Biochemist: The target is general stress protein CsbD from Burkholderiales: MKEADMATIEDGEKWAAMQADWQAVNQESHTARFRVMQAFIKSAAGEGSGPTTGQLELAEKLEQAADEKRRAMDEFVKKVFGVEALS

The starting binder is a nanobody: DVQLVESGGGLVQPGGSLRLSCAASGFTDRIFLMGWFRQAPGKEREFIGAIDVKLGSTFYAVSVKGRFTISRDNSKNTLYLQMNSLRPEDTAVYYCAALAQTPKGSSTYPTYWGQGTLVTVSS

This is the structural model for those sequences.
């Protein structure tokens, strides 16, 4: 009993919700990082002052949030299947 | 407090290839992106390309797209520029740059520059 927990339909639904939540935050993180790159490239072309502190802090916060959600997904897999989560 | 040192420049014939390296040291954990620029005599510094250090995404100037490739090694401390199909107009001093986060008390994220390495493309 302790060594083998049964996976349920509810477990599958929870996984799907966690994955969708992670994907949304991960996409926001990638978008924020791309905006930083765009500002840098424009500044190098003499247009604009480069990325702002706010843009960089947002990119970092979103990356951190995505990493936290990924870790929660990994722990869920370990709990449900009793094995190391996929990296 | 990031230090950047370029190497690998030299003399090469048109159509040839050359690989530049940029070694980063100091507070490298806070680098957001790295890039390559060049400056030919009498001209303004030109953007060549850049890489997002976290995502690995690369971006190139139109003038070099398809001929130059940016990469980083697994240690994440060395940036490379592979230059193929070189032309005389690629002759320039090539600079490595890094955009890095600073302590909160700083109002901007400075760009750090290397001293440059000369590439000469001549028959």
């Amino acid at each position: 009993m302790k060594e083998a927990d049964m996976a349920t339909i509810e477990d599958g639904e929870k996984w799907a919700a966690m994955q969708a939540d992670w994907q949304a935050v991960n996409q926001e993180s990638h978008t924020a990082r791309f905006r930083v790159m765009q500002a840098f490239i424009k500044s190098a072309a003499g247009e604009g002052s480069g990325p702002t502190t706010g843009q960089l802090e947002l990119a970092e916060k979103l990356e951190q949030a995505a990493d936290e959600k990924r870790r929660a997904m990994d722990e869920f897999v370990k709990k449900v299947f009793g094995v190391e989560a996929l990296s | 407090d990031v230090q950047l040192v370029e190497s690998g420049g030299g003399l090469v014939q048109p159509g040839g290839s050359l690989r530049l390296s940029c070694a980063a040291s100091g507070f490298t954990d806070r680098i957001f992106l790295m890039g390559w620029f060049r400056q030919a005599p009498g001209k303004e510094r030109e953007f060549i390309g850049a890489i997002d250090v976290k995502l690995g995404s690369t971006f190139y100037a139109v003038s070099v797209k398809g001929r130059f490739t940016i990469s980083r090694d697994n240690s994440k401390n060395t940036l490379y520029l592979q230059m193929n199909s070189l032309r005389p107009e690629d002759t320039a001093v090539y600079y490595c740059a890094a955009l890095a986060q600073t302590p909160k008390g700083s109002s901007t994220y400075p760009t750090y520059w290397g001293q440059g390495t000369l590439v000469t493309v001549s028959s």

Where do they meet?

Structural biologist: On a mostly helical surface of the target, spanning His30 to Ala45 and Pro51 to Glu63. All structures and effects on binding here are computed predictions, with no laboratory measurement behind them. Numbering is sequential along each chain rather than by an antibody scheme. Each variant is compared with the template, meaning the best design so far.

Biochemist: What does Ile51 to Met do in the binder's CDR2?

Structural biologist: It makes a far poorer predicted binder. Ile51 only grazes target Met37, and the variant has no reliably placed complex. So faint a contact doesn't explain the loss, though isoleucine may support the loop's shape.

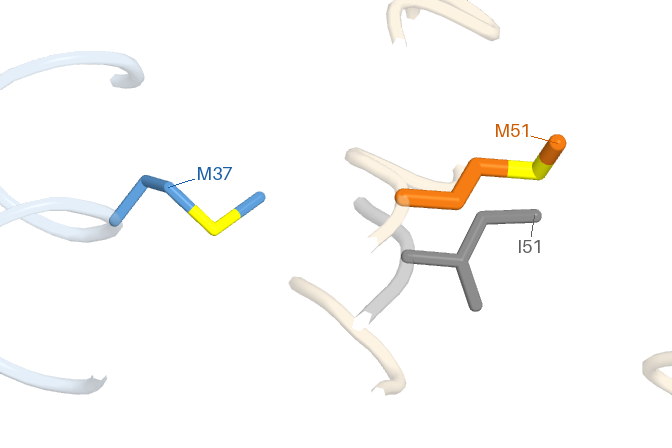
Ile51 to Met near target Met37, with the old side chain gray, the new one orange and target residues blue. The close-ups each come from a single predicted structure, whose polar contacts are dashed; the description keeps to bonds found in a majority of the models.

Biochemist: And Leu55 to Gln, in the same loop?

Structural biologist: Predicted binding is far poorer. Leucine rests against target His30 and Arg33, whereas glutamine leaves the binding arrangement uncertain. A polar amide probably covers the histidine ring and arginine stem less well.

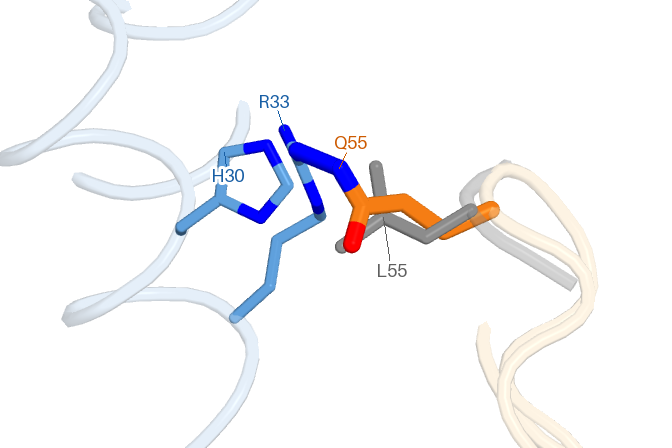
Leu55 to Gln, with target His30 and Arg33.

Biochemist: What about Phe32 to Tyr in CDR1?

Structural biologist: That is a far poorer predicted binder too. Phe32 nestles among target Arg33, Val36, Leu56 and Ala59, and with tyrosine no dependable pose emerges. The added hydroxyl may be costly to bury in this largely nonpolar pocket.

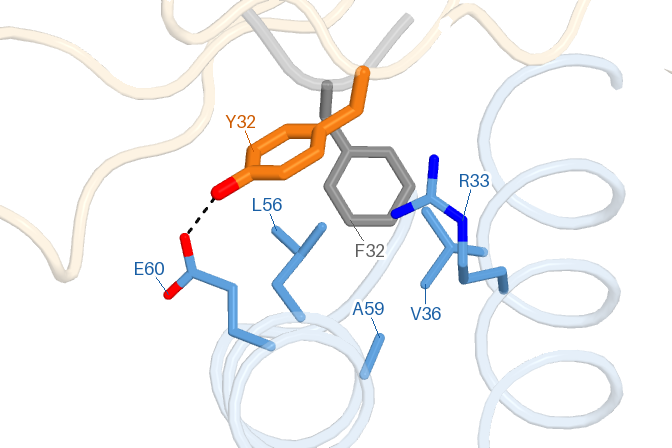
Phe32 to Tyr among target Arg33, Val36, Leu56 and Ala59.

Biochemist: How does Phe59 to Ile fare in CDR2?

Structural biologist: Predicted binding is about the same, so the template stays. Both side chains lie against target Phe34, Met37 and Ile41, suggesting that this greasy patch doesn't require an aromatic partner.

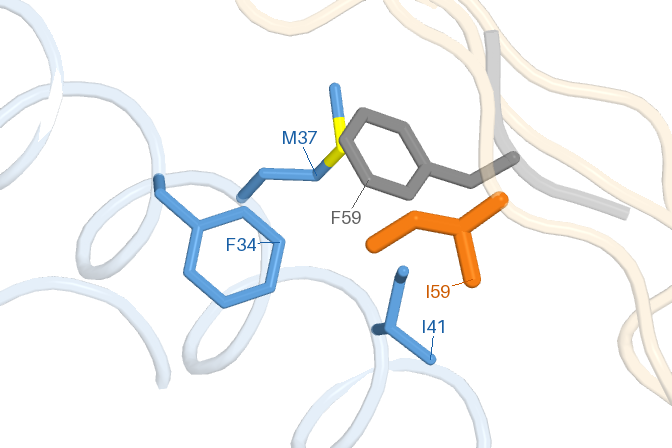
Phe59 to Ile, with target Phe34, Met37 and Ile41.

Biochemist: And Tyr109 to Ile in CDR3?

Structural biologist: It is a comparable predicted binder and isn't kept. Tyrosine leans on target Leu56. Isoleucine does too and also reaches target Thr52 and Thr53, with no evident benefit.

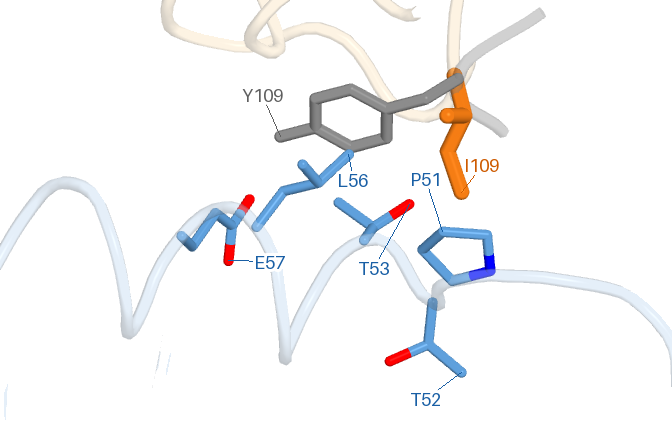
Tyr109 to Ile near target Thr52, Thr53 and Leu56.

Biochemist: What if a CDR2 charge is reversed, Lys54 to Glu?

Structural biologist: The result is a far poorer predicted binder. Lysine runs alongside target Arg33 and forms a salt bridge with target Glu63. The variant can't be placed with confidence, plausibly because glutamate turns that attraction into repulsion.

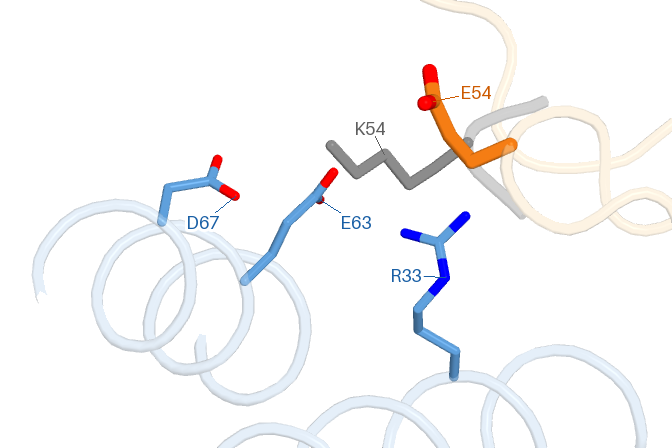
Lys54 to Glu, with target Arg33, Glu63 and Asp67.

Biochemist: What about Ala50 to Met, at the start of CDR2?

Structural biologist: That variant is a poorer predicted binder. Alanine's methyl group sits against target Met37, while methionine yields no trustworthy complex. There may be too little room for a long side chain.

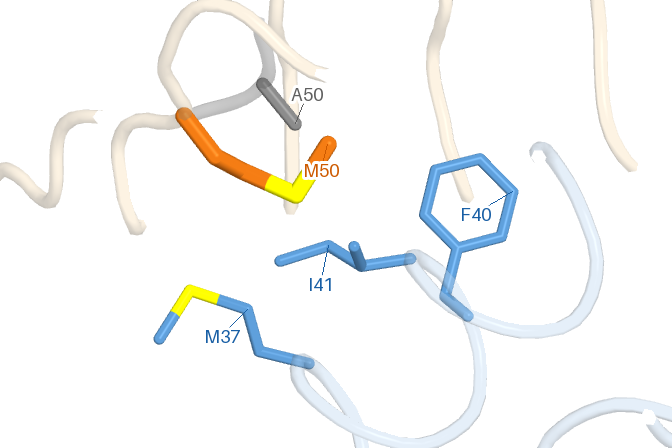
Ala50 to Met near target Met37, Phe40 and Ile41.

Biochemist: And nearby, Asp52 to Tyr?

Structural biologist: Far poorer, by the prediction. Aspartate makes a salt bridge with target Arg33, and the tyrosine variant has no convincing pose. Losing the charge and adding bulk could both contribute.

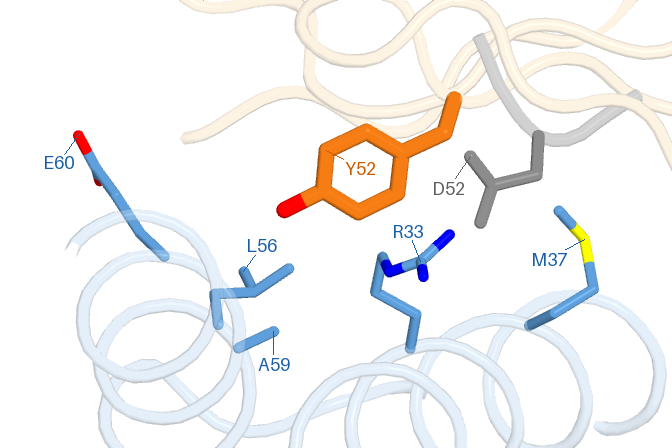
Asp52 to Tyr, with target Arg33, Met37 and Leu56.

Biochemist: Back in CDR3, what does Gln101 to Tyr do?

Structural biologist: It gives a better predicted binder, which becomes the template. Glutamine only brushes target Glu60. Tyrosine lies against that residue and hydrogen bonds to target Arg33, which may account for the gain.

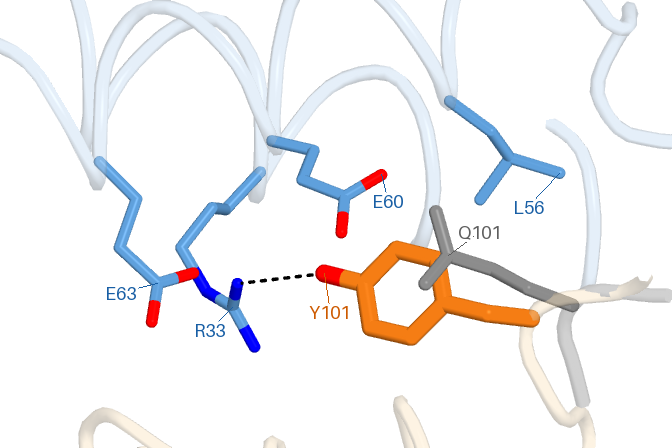
Gln101 to Tyr near target Arg33 and Glu60.

Biochemist: Then Tyr101 to Pro, at the same position?

Structural biologist: This is a better predicted binder still, and Pro101 is carried forward. The tyrosine's interactions with target Arg33 and Glu60 disappear, and proline makes no consistent contact, so contacts don't explain the result. Its constrained backbone might favor a useful CDR3 shape.

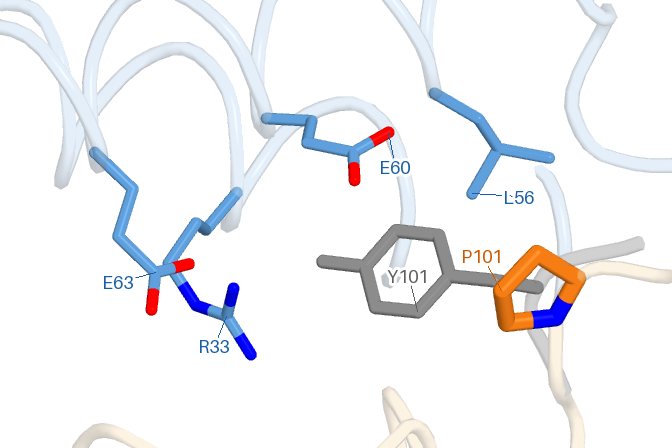
Tyr101 to Pro near target Arg33, Leu56 and Glu60.

Biochemist: What about Tyr109 to Pro, further along that loop?

Structural biologist: Predicted binding hardly moves, so Tyr109 stays. Proline retains the contact with target Leu56 and adds target Pro51, Thr52 and Thr53. Binder Leu99 gains contact with target Phe40 and Pro51, and binder Pro101 with target Leu56, but binder Lys54 loses a salt bridge to target Asp67. These shifts may offset one another.

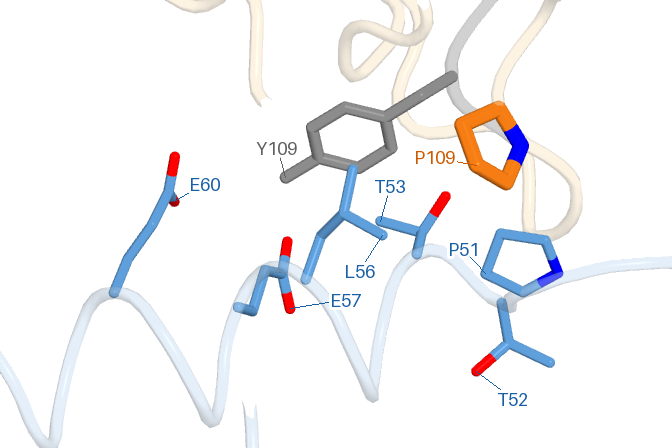
Tyr109 to Pro, with target Pro51, Thr52, Thr53 and Leu56.

Biochemist: How does Leu33 to Gly fare in CDR1?

Structural biologist: The swap makes a better predicted binder and joins the template. Leucine presses on target Met37 and Phe40, which glycine scarcely reaches. Binder Phe32 now meets target Met37, while in the framework Phe37 meets target Ala45 and Arg45 hydrogen bonds to the backbone of target Ala44. Binder Phe37 lets go of target Phe40, and binder Ala50 of target Met37. Removing the side chain seems to let the surfaces settle together differently.

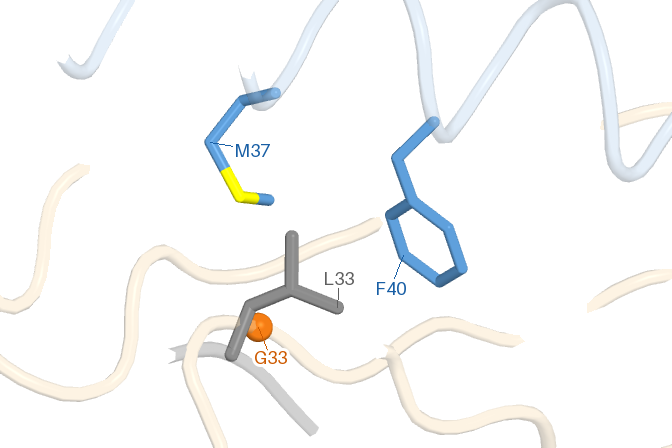
Leu33 to Gly, with target Met37 and Phe40.

Biochemist: And Lys54 to Gly in CDR2?

Structural biologist: That is a poorer predicted binder. The salt bridge to target Glu63 is gone, and contact with target Arg33 becomes marginal. Together with the glutamate variant, this suggests that lysine's reach and positive charge are useful.

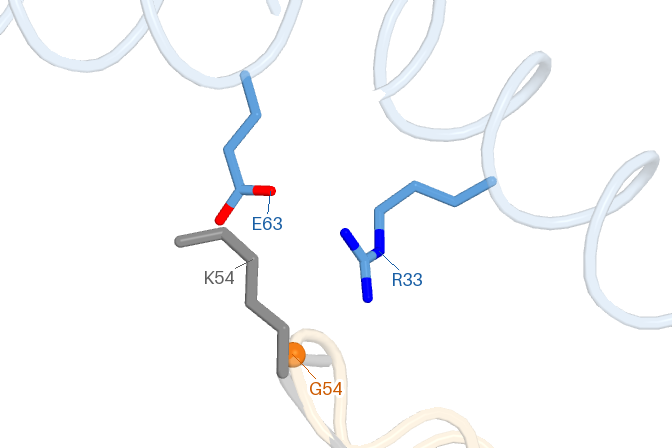
Lys54 to Gly, with target Arg33 and Glu63.

Biochemist: What does Phe59 to Met do?

Structural biologist: It leaves predicted binding much the same, and Phe59 remains. Methionine still covers target Phe34 and Met37, though no longer Ile41. As with isoleucine, another sizeable hydrophobic side chain appears adequate.

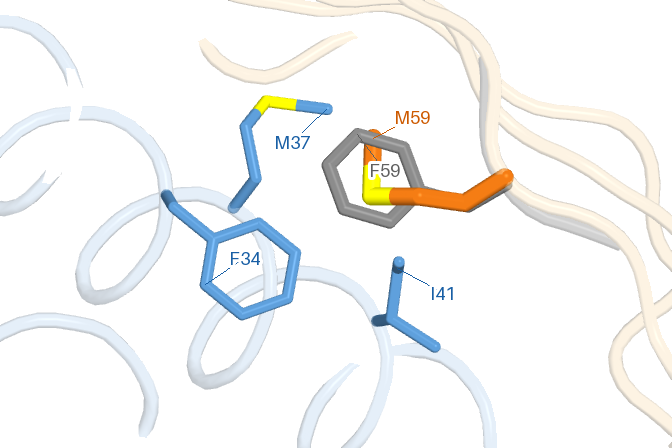
Phe59 to Met near target Phe34, Met37 and Ile41.

Biochemist: Returning to CDR1, what about Gly33 to Lys?

Structural biologist: Predicted binding is far poorer. Glycine sits just within reach of target Met37 and Phe40, and lysine gives no reliable pose. A long, charged side chain probably both crowds and mismatches that nonpolar surface.

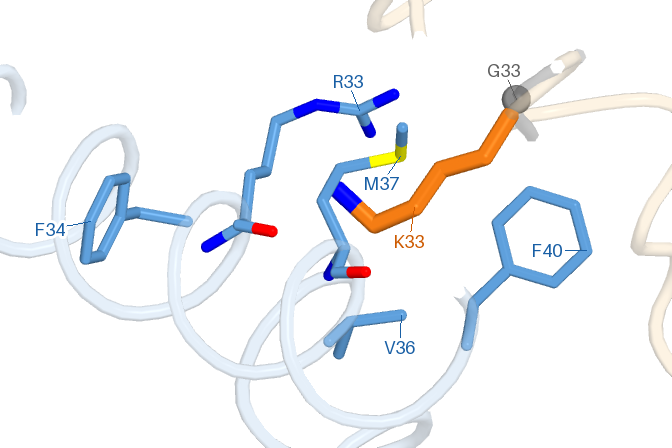
Gly33 to Lys laid onto the template's pose, with target Val36, Met37 and Phe40.

Biochemist: And Gly33 to Ser?

Structural biologist: It is a poorer predicted binder, so glycine stays. Serine makes fuller contact with target Met37 and Phe40, but binder Ala97 and Thr111 both lose their hold on that phenylalanine. Even a small side chain may keep CDR3 away from it.

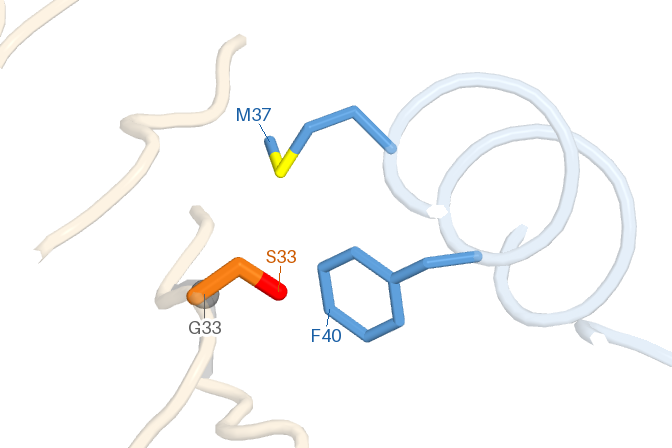
Gly33 to Ser, with target Met37 and Phe40.

Biochemist: How does Phe32 to Tyr fare now, with Gly33 and Pro101 in the template?

Structural biologist: Again it is a poorer predicted binder, though the drop is smaller. Tyrosine keeps target Arg33 and Val36 but exchanges target Met37 and Ala59 for Leu56. Binder Ala97 also parts from target Phe40, and binder Leu99 from target Pro51. Accommodating the hydroxyl may shift the wider interface.

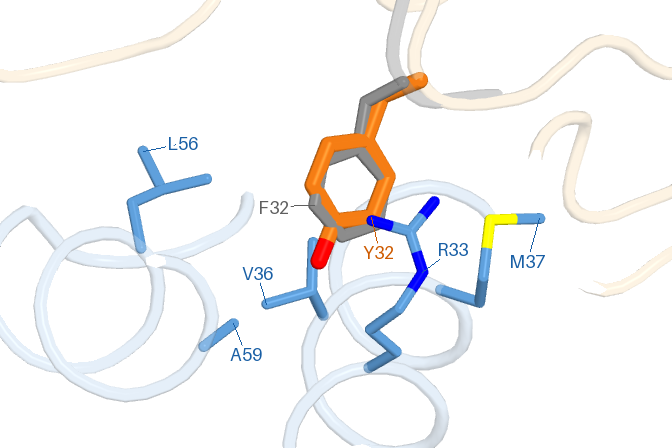
Phe32 to Tyr among target Arg33, Val36, Met37, Leu56 and Ala59.

Biochemist: What about Ser107 to Asp in CDR3?

Structural biologist: The variant is a similar predicted binder and isn't retained. Serine skims target Thr53, while aspartate lies near the likewise negative target Glu57. Water may soften the repulsion there.

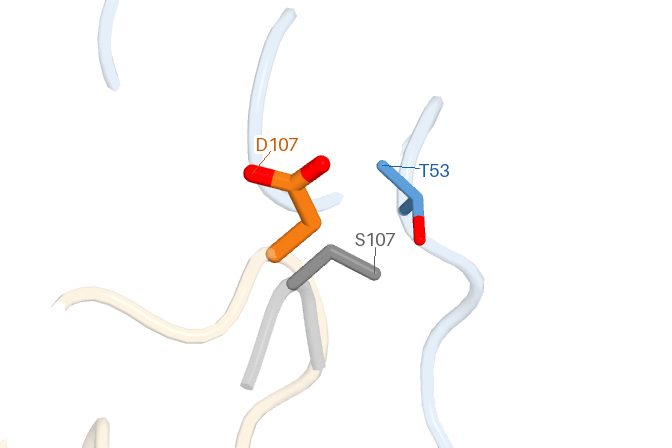
Ser107 to Asp near target Thr53.

Biochemist: Which design comes out best overall?

Structural biologist: The one carrying Leu33 to Gly and Gln101 to Pro. It is a far better predicted binder than the start, with a confidently modelled interface: DVQLVESGGGLVQPGGSLRLSCAASGFTDRIFGMGWFRQAPGKEREFIGAIDVKLGSTFYAVSVKGRFTISRDNSKNTLYLQMNSLRPEDTAVYYCAALAPTPKGSSTYPTYWGQGTLVTVSS

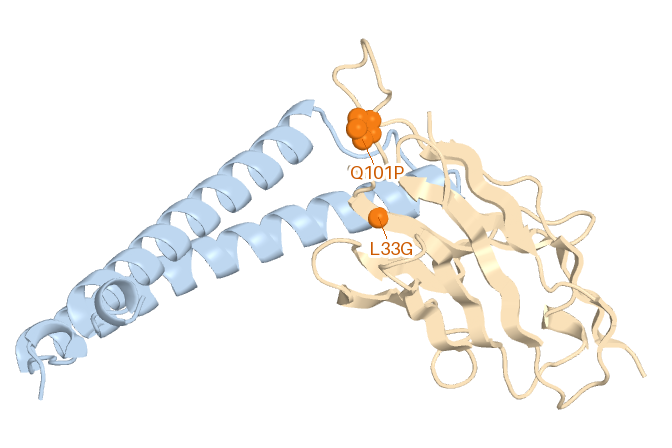
The final complex, with the target pale blue, the binder pale orange and side chains that differ from the start as orange spheres.

Biochemist: So what does this target want from a binder?

Structural biologist: The predictions favor hydrophobic coverage flanked by matched charges. Binder Phe32 fills the pocket by target Val36 and Ala59, and binder Leu55 covers target His30 and Arg33. Binder position 59 takes phenylalanine, isoleucine or methionine against target Phe34 and Met37. The binder's acidic Asp52 pairs with target Arg33, and its basic Lys54 with target Glu63.

Glycine is favored at binder position 33, apparently leaving room for binder Ala97, Leu99 and Thr111 around target Phe40, while the framework meets target Ile41, Ala44 and Ala45. In CDR3, proline does best at 101, and 107 and 109 tolerate the swaps tried.

On the binder, the predictions argue against adding a side chain at 33, tyrosine at 32, methionine at 50 or 51, glutamine at 55, and any swap that gives up the salt bridge at 52 or 54.